Tuning a minibinder against Bacillus subtilis YjcQ

The target is YjcQ, an uncharacterized protein from Bacillus subtilis. The site is largely helical, combining the protein's C-terminal stretch with residues nearer its N-terminus, and it mixes hydrophobic side chains with several lysines.

Target sequence: MNKDKLRYAILKEIFEGNTPLSENDIGVTEDQFDDAVNFLKREGYIIGVHYSDDRPHLYKLGPELTEKGENYLKENGTWSKAYKTIKEIKDWIK

The starting design is a 92-residue minibinder that meets this surface with its first and fourth helices.

Starting sequence: SNPEEEENVDRTVAIRKILAPIFKRLKDMGKVSDEEIDASVAEARRKIEALGLLKDPKLAEQTYSLIKQMMSEFVFKGAKPAALFFRLFIFL

Predicted complex (target, then binder):
């Protein structure tokens, strides 16, 4: 599992306003998701993480990228093409 | 932004283009057997191999195993397609 791609997906979903967001939306385990969110908050990529039941939550309102988070998306802009095709699948397979 | 990652993105997009029609067919069939899952994995494998998308044999076998899991979860557990394809993106 590529941790940087998971971090990218979480940042990109928040940036596009696709909150609330949980591990089930991305197809990873709770531990993988929580590790990524805790990293992003700790290292200053996002703000607005709410903690309850000993887990980070990305609720509908609150989560935002910092400038560092936006720069991460720019620096990994090559993943945008693959990410976009994932988002289109929902419309395609329905 | 490096050349290796651009190639990996192109590969991911190409594999998605192979898989999406197969997933749509599986959804449209309604009742799908294990034999149909195996046939669908074989179809994906043939198409992926024809385009040379997975040259490392170890990565290829791991990817086909993941594809089978994705199809099984889609058919038998109602897993959301977007979540399955996020998993593929993160794996590759």
């Amino acid at each position: 599992m590529n941790k940087d791609k998971l971090r990218y997906a979480i940042l990109k979903e928040i940036f596009e306003g696709n909150t609330p967001l949980s591990e089930n939306d991305i197809g990873v385990t709770e531990d993988q998701f929580d590790d990524a969110v805790n990293f992003l908050k700790r290292e200053g990529y996002i703000i607005g993480v709410h903690y309850s039941d000993d887990r980070p939550h990305l609720y509908k309102l609150g989560p935002e990228l910092t400038e560092k988070g936006e720069n991460y998306l720019k620096e990994n802009g090559t993943w945008s093409k693959a990410y976009k095709t994932i988002k289109e699948i929902k419309d395609w397979i329905k | 932004s490096n050349p290796e990652e651009e190639e990996n993105v192109d590969r991911t997009v190409a594999i998605r283009k192979i898989l999406a029609p197969i997933f749509k067919r599986l959804k449209d069939m309604g009742k799908v057997s294990d034999e149909e899952i195996d046939a669908s994995v074989a179809e994906a494998r043939r198409k992926i191999e024809a385009l040379g998308l997975l040259k490392d044999p170890k990565l290829a076998e791991q990817t086909y195993s993941l594809i089978k899991q994705m199809m099984s979860e889609f058919v038998f557990k109602g897993a959301k397609p977007a979540a399955l394809f996020f998993r593929l993106f993160i794996f590759l």

All structures and outcomes here come from a prediction model rather than from experiments, so real binding may differ. Each candidate adds one or more mutations to the parent, the best design so far, and is compared with it.

Candidate 1. Binder Arg87, on helix 4, changes to Lys. The arginine only grazes the target's Ile26 and Gly27. Predicted binding is essentially unchanged, and the starting design remains the parent. Lysine brushes the same residues, which suggests that this peripheral spot makes little distinction between two long, positive side chains.

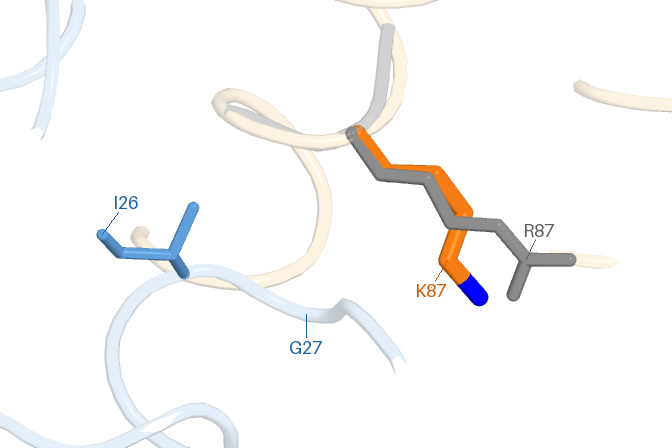
Binder Arg87 to Lys, with the old side chain in gray, the new one in orange, and target Ile26 and Gly27 in blue. Each close-up shows one of several predicted models, with close polar atoms joined by dashes; a bond that most other predictions lack is treated as absent in the text.

Candidate 2. The binder takes Ala20 to Trp on helix 1, plus Pro81 to Trp, Ala82 to Ile and Ile90 to His on helix 4. In the parent, the first three meet target Trp92, Ile93 and, faintly, Ile86, respectively, while Ile90 nestles among target Met1, Asn2, Lys5 and Leu6. The modelled interface deteriorates sharply, and the mutations are dropped. The binder cannot be placed reliably, so there are no new contacts to interpret. Added bulk or a polar histidine in a hydrophobic spot could be responsible.

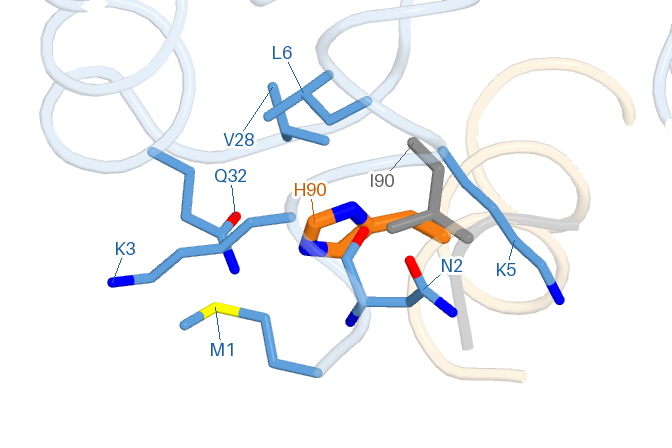
Binder Ile90 to His, with target residues including Met1, Asn2, Lys5 and Leu6.

Candidate 3. Val9 to Ser and Val13 to Leu on binder helix 1 accompany Lys80 to Asn in a loop and Ala83 to Trp on helix 4. Between them, the valines cover target Trp79, Lys81, Ala82 and Thr85. Lys80 has no stable partner, and Ala83 skims the target from Asn24 to Gly27. This is a much poorer predicted binder, and the parent stays. No dependable arrangement of the complex emerges. Tryptophan may be too large for the alanine's space, but its effect cannot be separated from the rest.

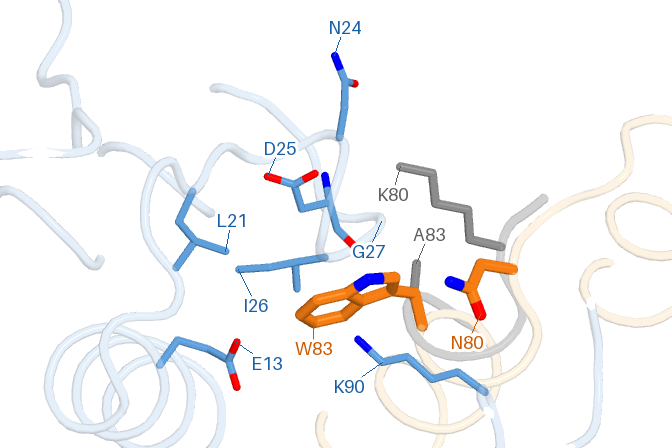
Binder Ala83 to Trp and Lys80 to Asn, with target residues including Asn24, Asp25, Ile26 and Gly27.

Candidate 4. Binder Thr63 to Val is paired with Ile90 to Leu. Thr63, on helix 3, makes no lasting contact with the target, whereas Ile90 lies against its N-terminus and shares a backbone hydrogen bond with its Asn2. The modelled interaction gets stronger, and this candidate becomes the parent. Leu90 keeps that bond and the packing with target Met1, Lys5 and Leu6, while binder Val9 and Arg16 gain contacts along the target's C-terminal helix. Leucine's different branching may seat the binder better, although an indirect contribution from Val63 is also possible.

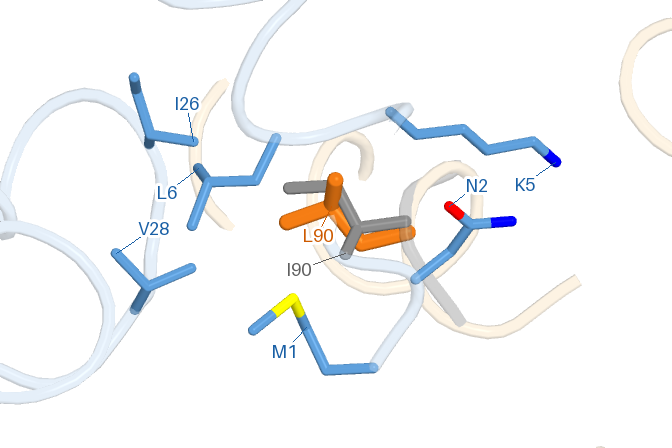
Binder Ile90 to Leu, shown with target Met1, Asn2, Lys5, Leu6, Ile26 and Val28.

Candidate 5. The binder mutations are Lys27 to Trp on helix 1 and Ala82 to Trp, Ala83 to Val and Phe85 to Ile on helix 4. Lys27 hydrogen-bonds to the backbone of target Lys94, the alanines make only glancing contacts, and Phe85 rests on target Ile86 and Ile89. The set is predicted to diminish binding greatly and is discarded. The binder's position becomes too uncertain to show why. Enlarging two small residues while removing an aromatic ring could plausibly spoil the fit of helix 4.

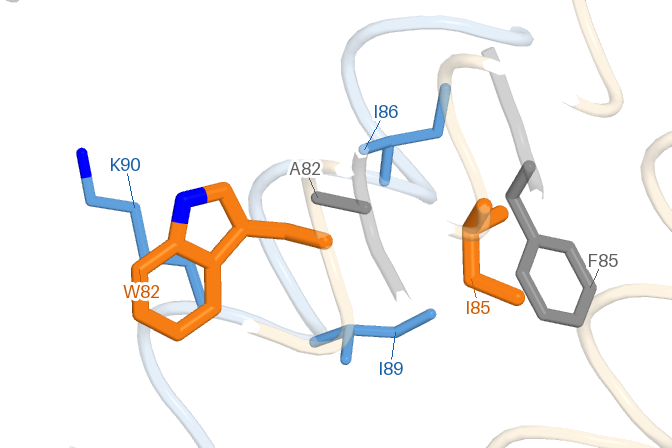
Binder Phe85 to Ile and Ala82 to Trp, with target Ile86, Ile89 and Lys90.

Candidate 6. This one combines binder Val9 to Thr, Gln62 to Glu, Ala82 to Glu and Arg87 to Lys. Val9 touches target Thr78, Trp79, Lys81 and Ala82, and Gln62 on helix 3 has no consistent target contact. Binder Ala82 just reaches target Ile86 and Ile89, and Arg87 leans on target Gly27. The modelled interface improves, so all four mutations carry forward. Glu82 forms a salt bridge with target Lys87, despite lying near the similarly charged target Glu13. Thr9 retains only some of valine's contacts, and binder Lys87 still meets target Gly27. The salt bridge is an appealing explanation, but this candidate does not isolate it.

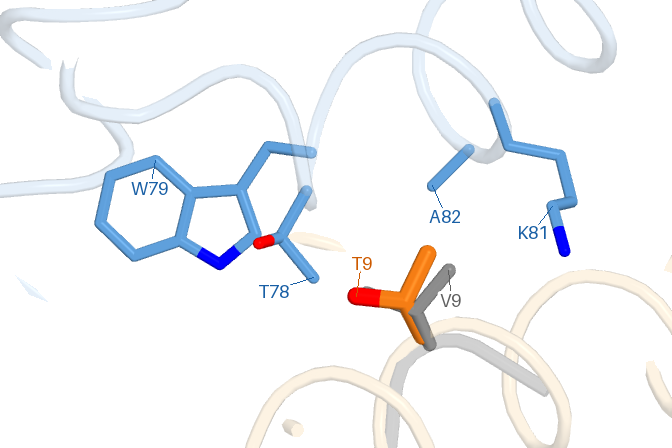
Binder Val9 to Thr, with target Thr78, Trp79, Lys81 and Ala82.

Candidate 7. Binder Arg16, on helix 1, changes to Lys. The arginine lies against target Thr85 and Ile89 and hydrogen-bonds to the backbone of that threonine. The modelled interaction holds about level, and the parent is kept. Lysine preserves these contacts and adds another hydrogen bond to target Thr85. Extra polar bonding seems to buy little here, perhaps because water can satisfy the same groups.

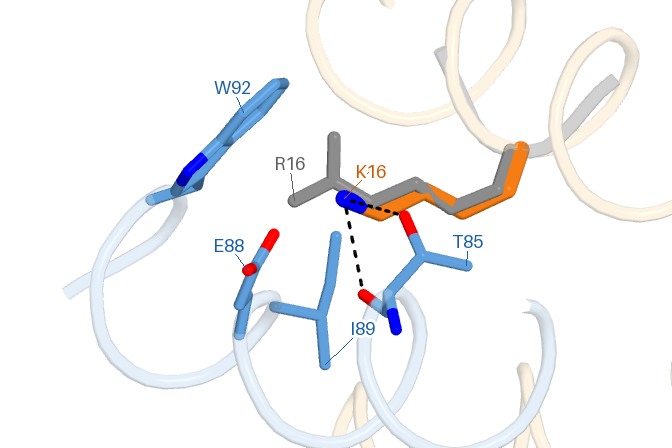
Binder Arg16 to Lys, with target Thr85, Glu88, Ile89 and Trp92.

Candidate 8. Binder Arg16 changes to Met, again replacing the side chain that meets target Thr85 and Ile89. The result is expected to be a much stronger binder and becomes the parent. Met16 gives up the hydrogen bond and settles against target Thr85 and Ile86, while binder Ala20 picks up target Ile89. As the only mutation, it earns the credit. A flexible, uncharged side chain probably suits this isoleucine-rich surface better than arginine or lysine, whose charges are costly to shield from water.

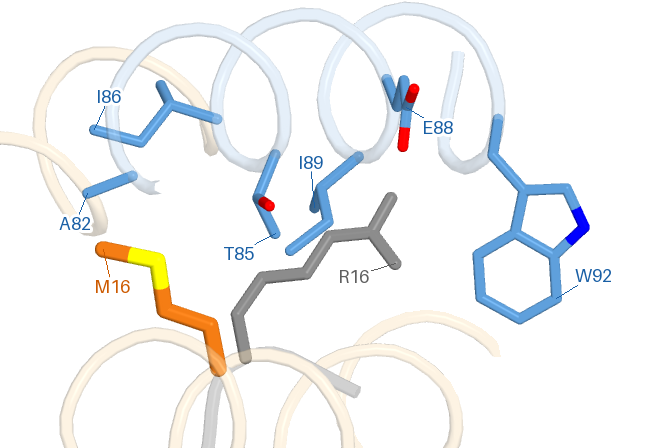
Binder Arg16 to Met, with target residues including Thr85, Ile86 and Ile89.

Candidate 9. On binder helix 1, Thr9 returns to Val and Asp28 changes to Glu. Thr9 now only skirts the target around Thr78 and Trp79, and Asp28 has no regular partner there. Predicted binding hardly moves, and neither mutation is kept. Val9 makes firmer contact with both of those target residues, yet the position appears to accept either of these similarly shaped side chains.

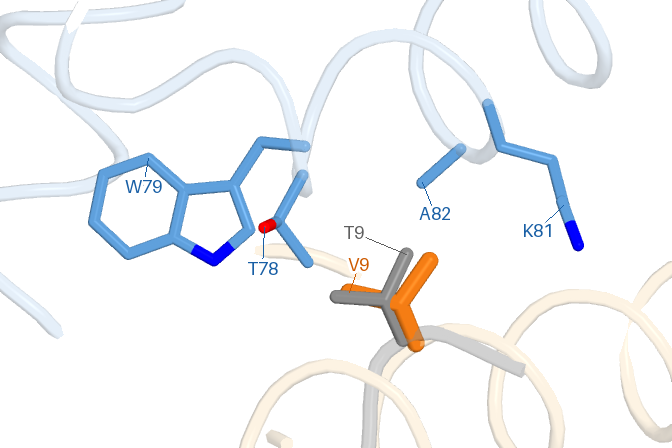
Binder Thr9 to Val, with target Thr78, Trp79, Lys81 and Ala82.

Candidate 10. Binder Pro21 to Asp, on helix 1, comes with Glu82 to Thr. The proline lightly touches target Trp92, while the glutamate contacts target Lys90 and forms the salt bridge with target Lys87. The modelled interface is about as good as before, so the parent stands. Asp21 hydrogen-bonds to target Trp92, and Thr82 sits against target Ile86 and Lys90. Either the salt bridge matters little or the new contacts make up for its loss.

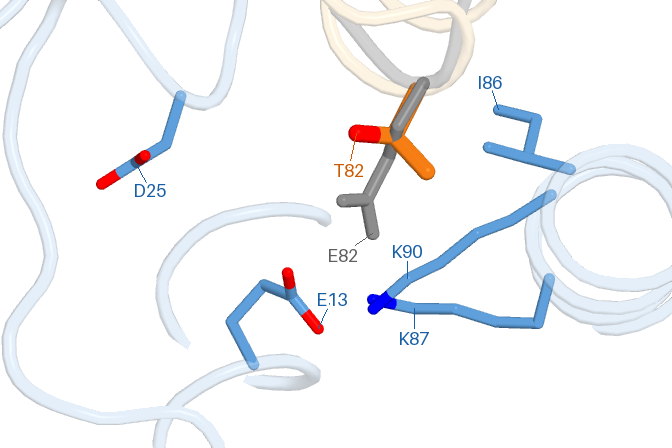
Binder Glu82 to Thr, with target residues including Glu13, Ile86, Lys87 and Lys90.

Candidate 11. The binder receives Lys27 to Pro, Phe86 to His, Leu90 to Phe and Leu92 to Asp. Lys27 hydrogen-bonds to the backbone of target Ile93 and Lys94, and Phe86 on helix 4 fits among target Ala9, Ile26, Tyr83 and Ile86. Leu90 covers the target's N-terminus, and the terminal Leu92 grazes target Lys5. The modelled interaction gets weaker, and the set is rejected. Pro27 loses hold of the target, and His86 gains a hydrogen bond to target Tyr83 but loses target Ala9. Phe90 extends to target Ala9 and Val28, and Asp92 meets target Asn2. Those additions may be outweighed by a proline in a helix and a more polar ring in a hydrophobic pocket.

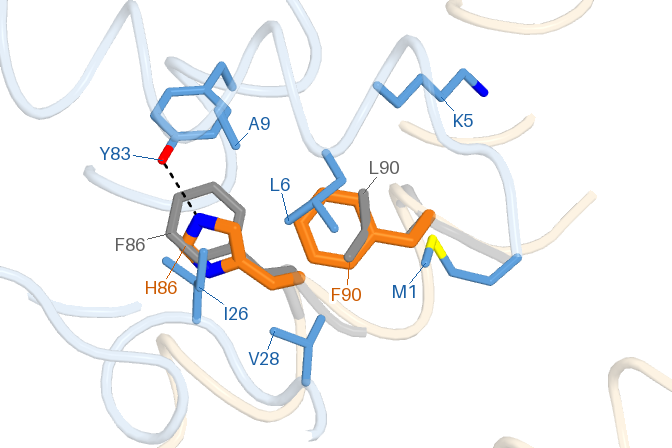
Binder Leu90 to Phe and Phe86 to His, with target residues including Leu6, Ala9, Ile26 and Tyr83.

Candidate 12. Binder Glu5 to Phe, on helix 1, joins Leu90 to Asn. Glu5 forms a salt bridge with target Lys5 and both touches and hydrogen-bonds to target Trp79, while Leu90 presses against target Met1, Lys5 and Leu6. The pair is predicted to diminish binding and is not retained. Phe5 merely brushes target Thr78. Asn90 keeps the backbone bond to target Asn2 and adds a hydrogen bond to the backbone of target Leu6, but no longer packs with target Met1 or Lys5. Losses at either position could explain the decline.

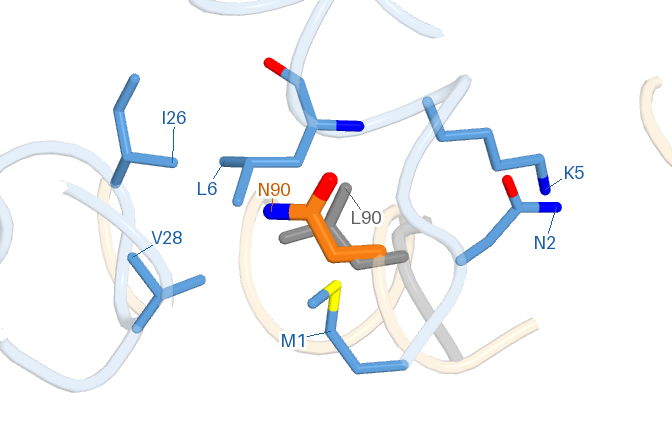
Binder Leu90 to Asn, with target residues including Met1, Asn2, Lys5 and Leu6.

Candidate 13. Binder Glu5 to Phe is now made alone, replacing the partner of target Lys5 and Trp79. Expected binding is much the same, and the parent remains. Phe5 lies against target Trp79, where aromatic packing may offset the lost polar bonds. This points to Asn90 as the likelier liability in candidate 12, and suggests that position 90 prefers a hydrophobic side chain.

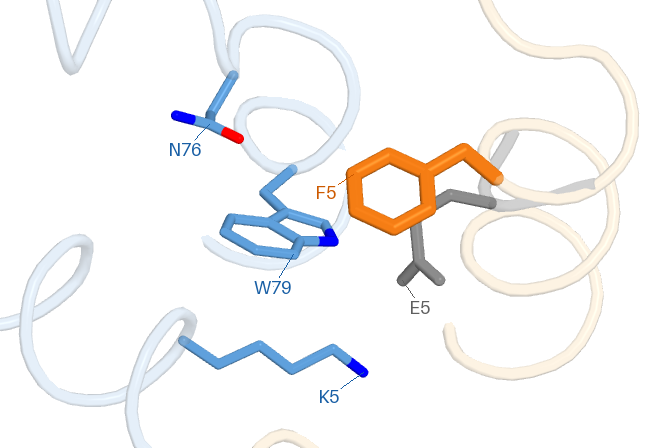
Binder Glu5 to Phe, with target Lys5, Asn76 and Trp79.

Candidate 14. Thr9 to Asp and Lys24 to Ser on binder helix 1 come with Phe86 to Met and Phe89 to Tyr on helix 4. Thr9 makes only light contact, Lys24 rests on target Trp92, Phe86 fills the pocket by target Tyr83, and Phe89 meets target Lys5, Trp79, Ala82 and Ile86. This is a far poorer predicted binder, and it is set aside. Met86 keeps phenylalanine's partners, and Asp9 hydrogen-bonds to the backbone of target Ala82. However, Ser24 loses target Trp92, Tyr89 loses target Trp79, and binder Glu5 loses its salt bridge. Disturbed packing around both tryptophans may contribute, though no single mutation can be blamed.

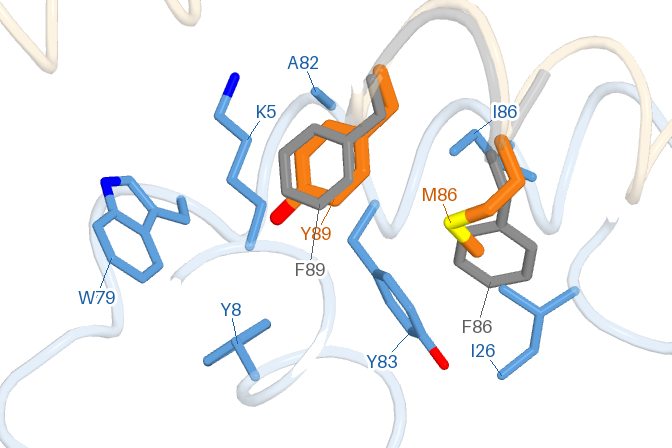
Binder Phe86 to Met and Phe89 to Tyr, with target residues including Lys5, Trp79, Tyr83 and Ile86.

The best design overall is candidate 8, a far better predicted binder than the start. It carries Val9 to Thr, Arg16 to Met, Gln62 to Glu, Thr63 to Val, Ala82 to Glu, Arg87 to Lys and Ile90 to Leu.

Final sequence: SNPEEEENTDRTVAIMKILAPIFKRLKDMGKVSDEEIDASVAEARRKIEALGLLKDPKLAEEVYSLIKQMMSEFVFKGAKPEALFFKLFLFL

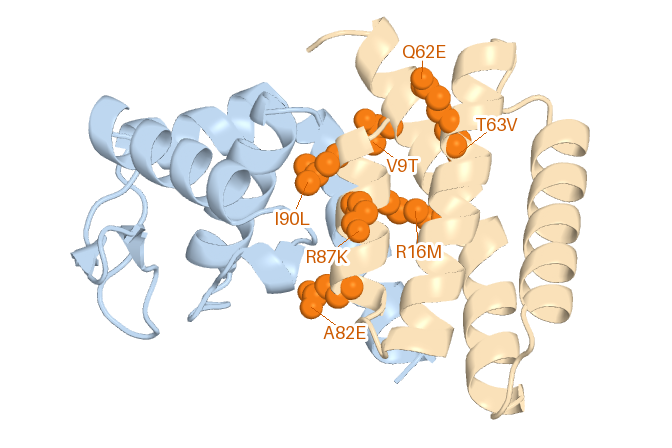
The final complex, with the target in pale blue, the binder in pale orange and the side chains that differ from the start as orange spheres.

Against YjcQ, the predictions favor a hydrophobic face built from binder helices 1 and 4. The clearest preference is methionine over arginine or lysine at position 16, opposite target Thr85 and Ile86. Leucine at 90 appears to suit the target's N-terminus. Binder Phe85, Phe86 and Phe89 surround target Ile86 and look worth keeping, although they are only ever replaced alongside other mutations.

Around this core, binder Asp10 and Glu82 pair with target lysines, Lys24 covers target Trp92, and Lys27 holds the target's C-terminal backbone. There is latitude for Glu or Phe at binder position 5, Thr or Val at 9, and Arg or Lys at 87. The predictions argue against polar replacements at 86 and 90 and against tryptophans at 81 to 83, with the caution that this evidence comes from combined mutations.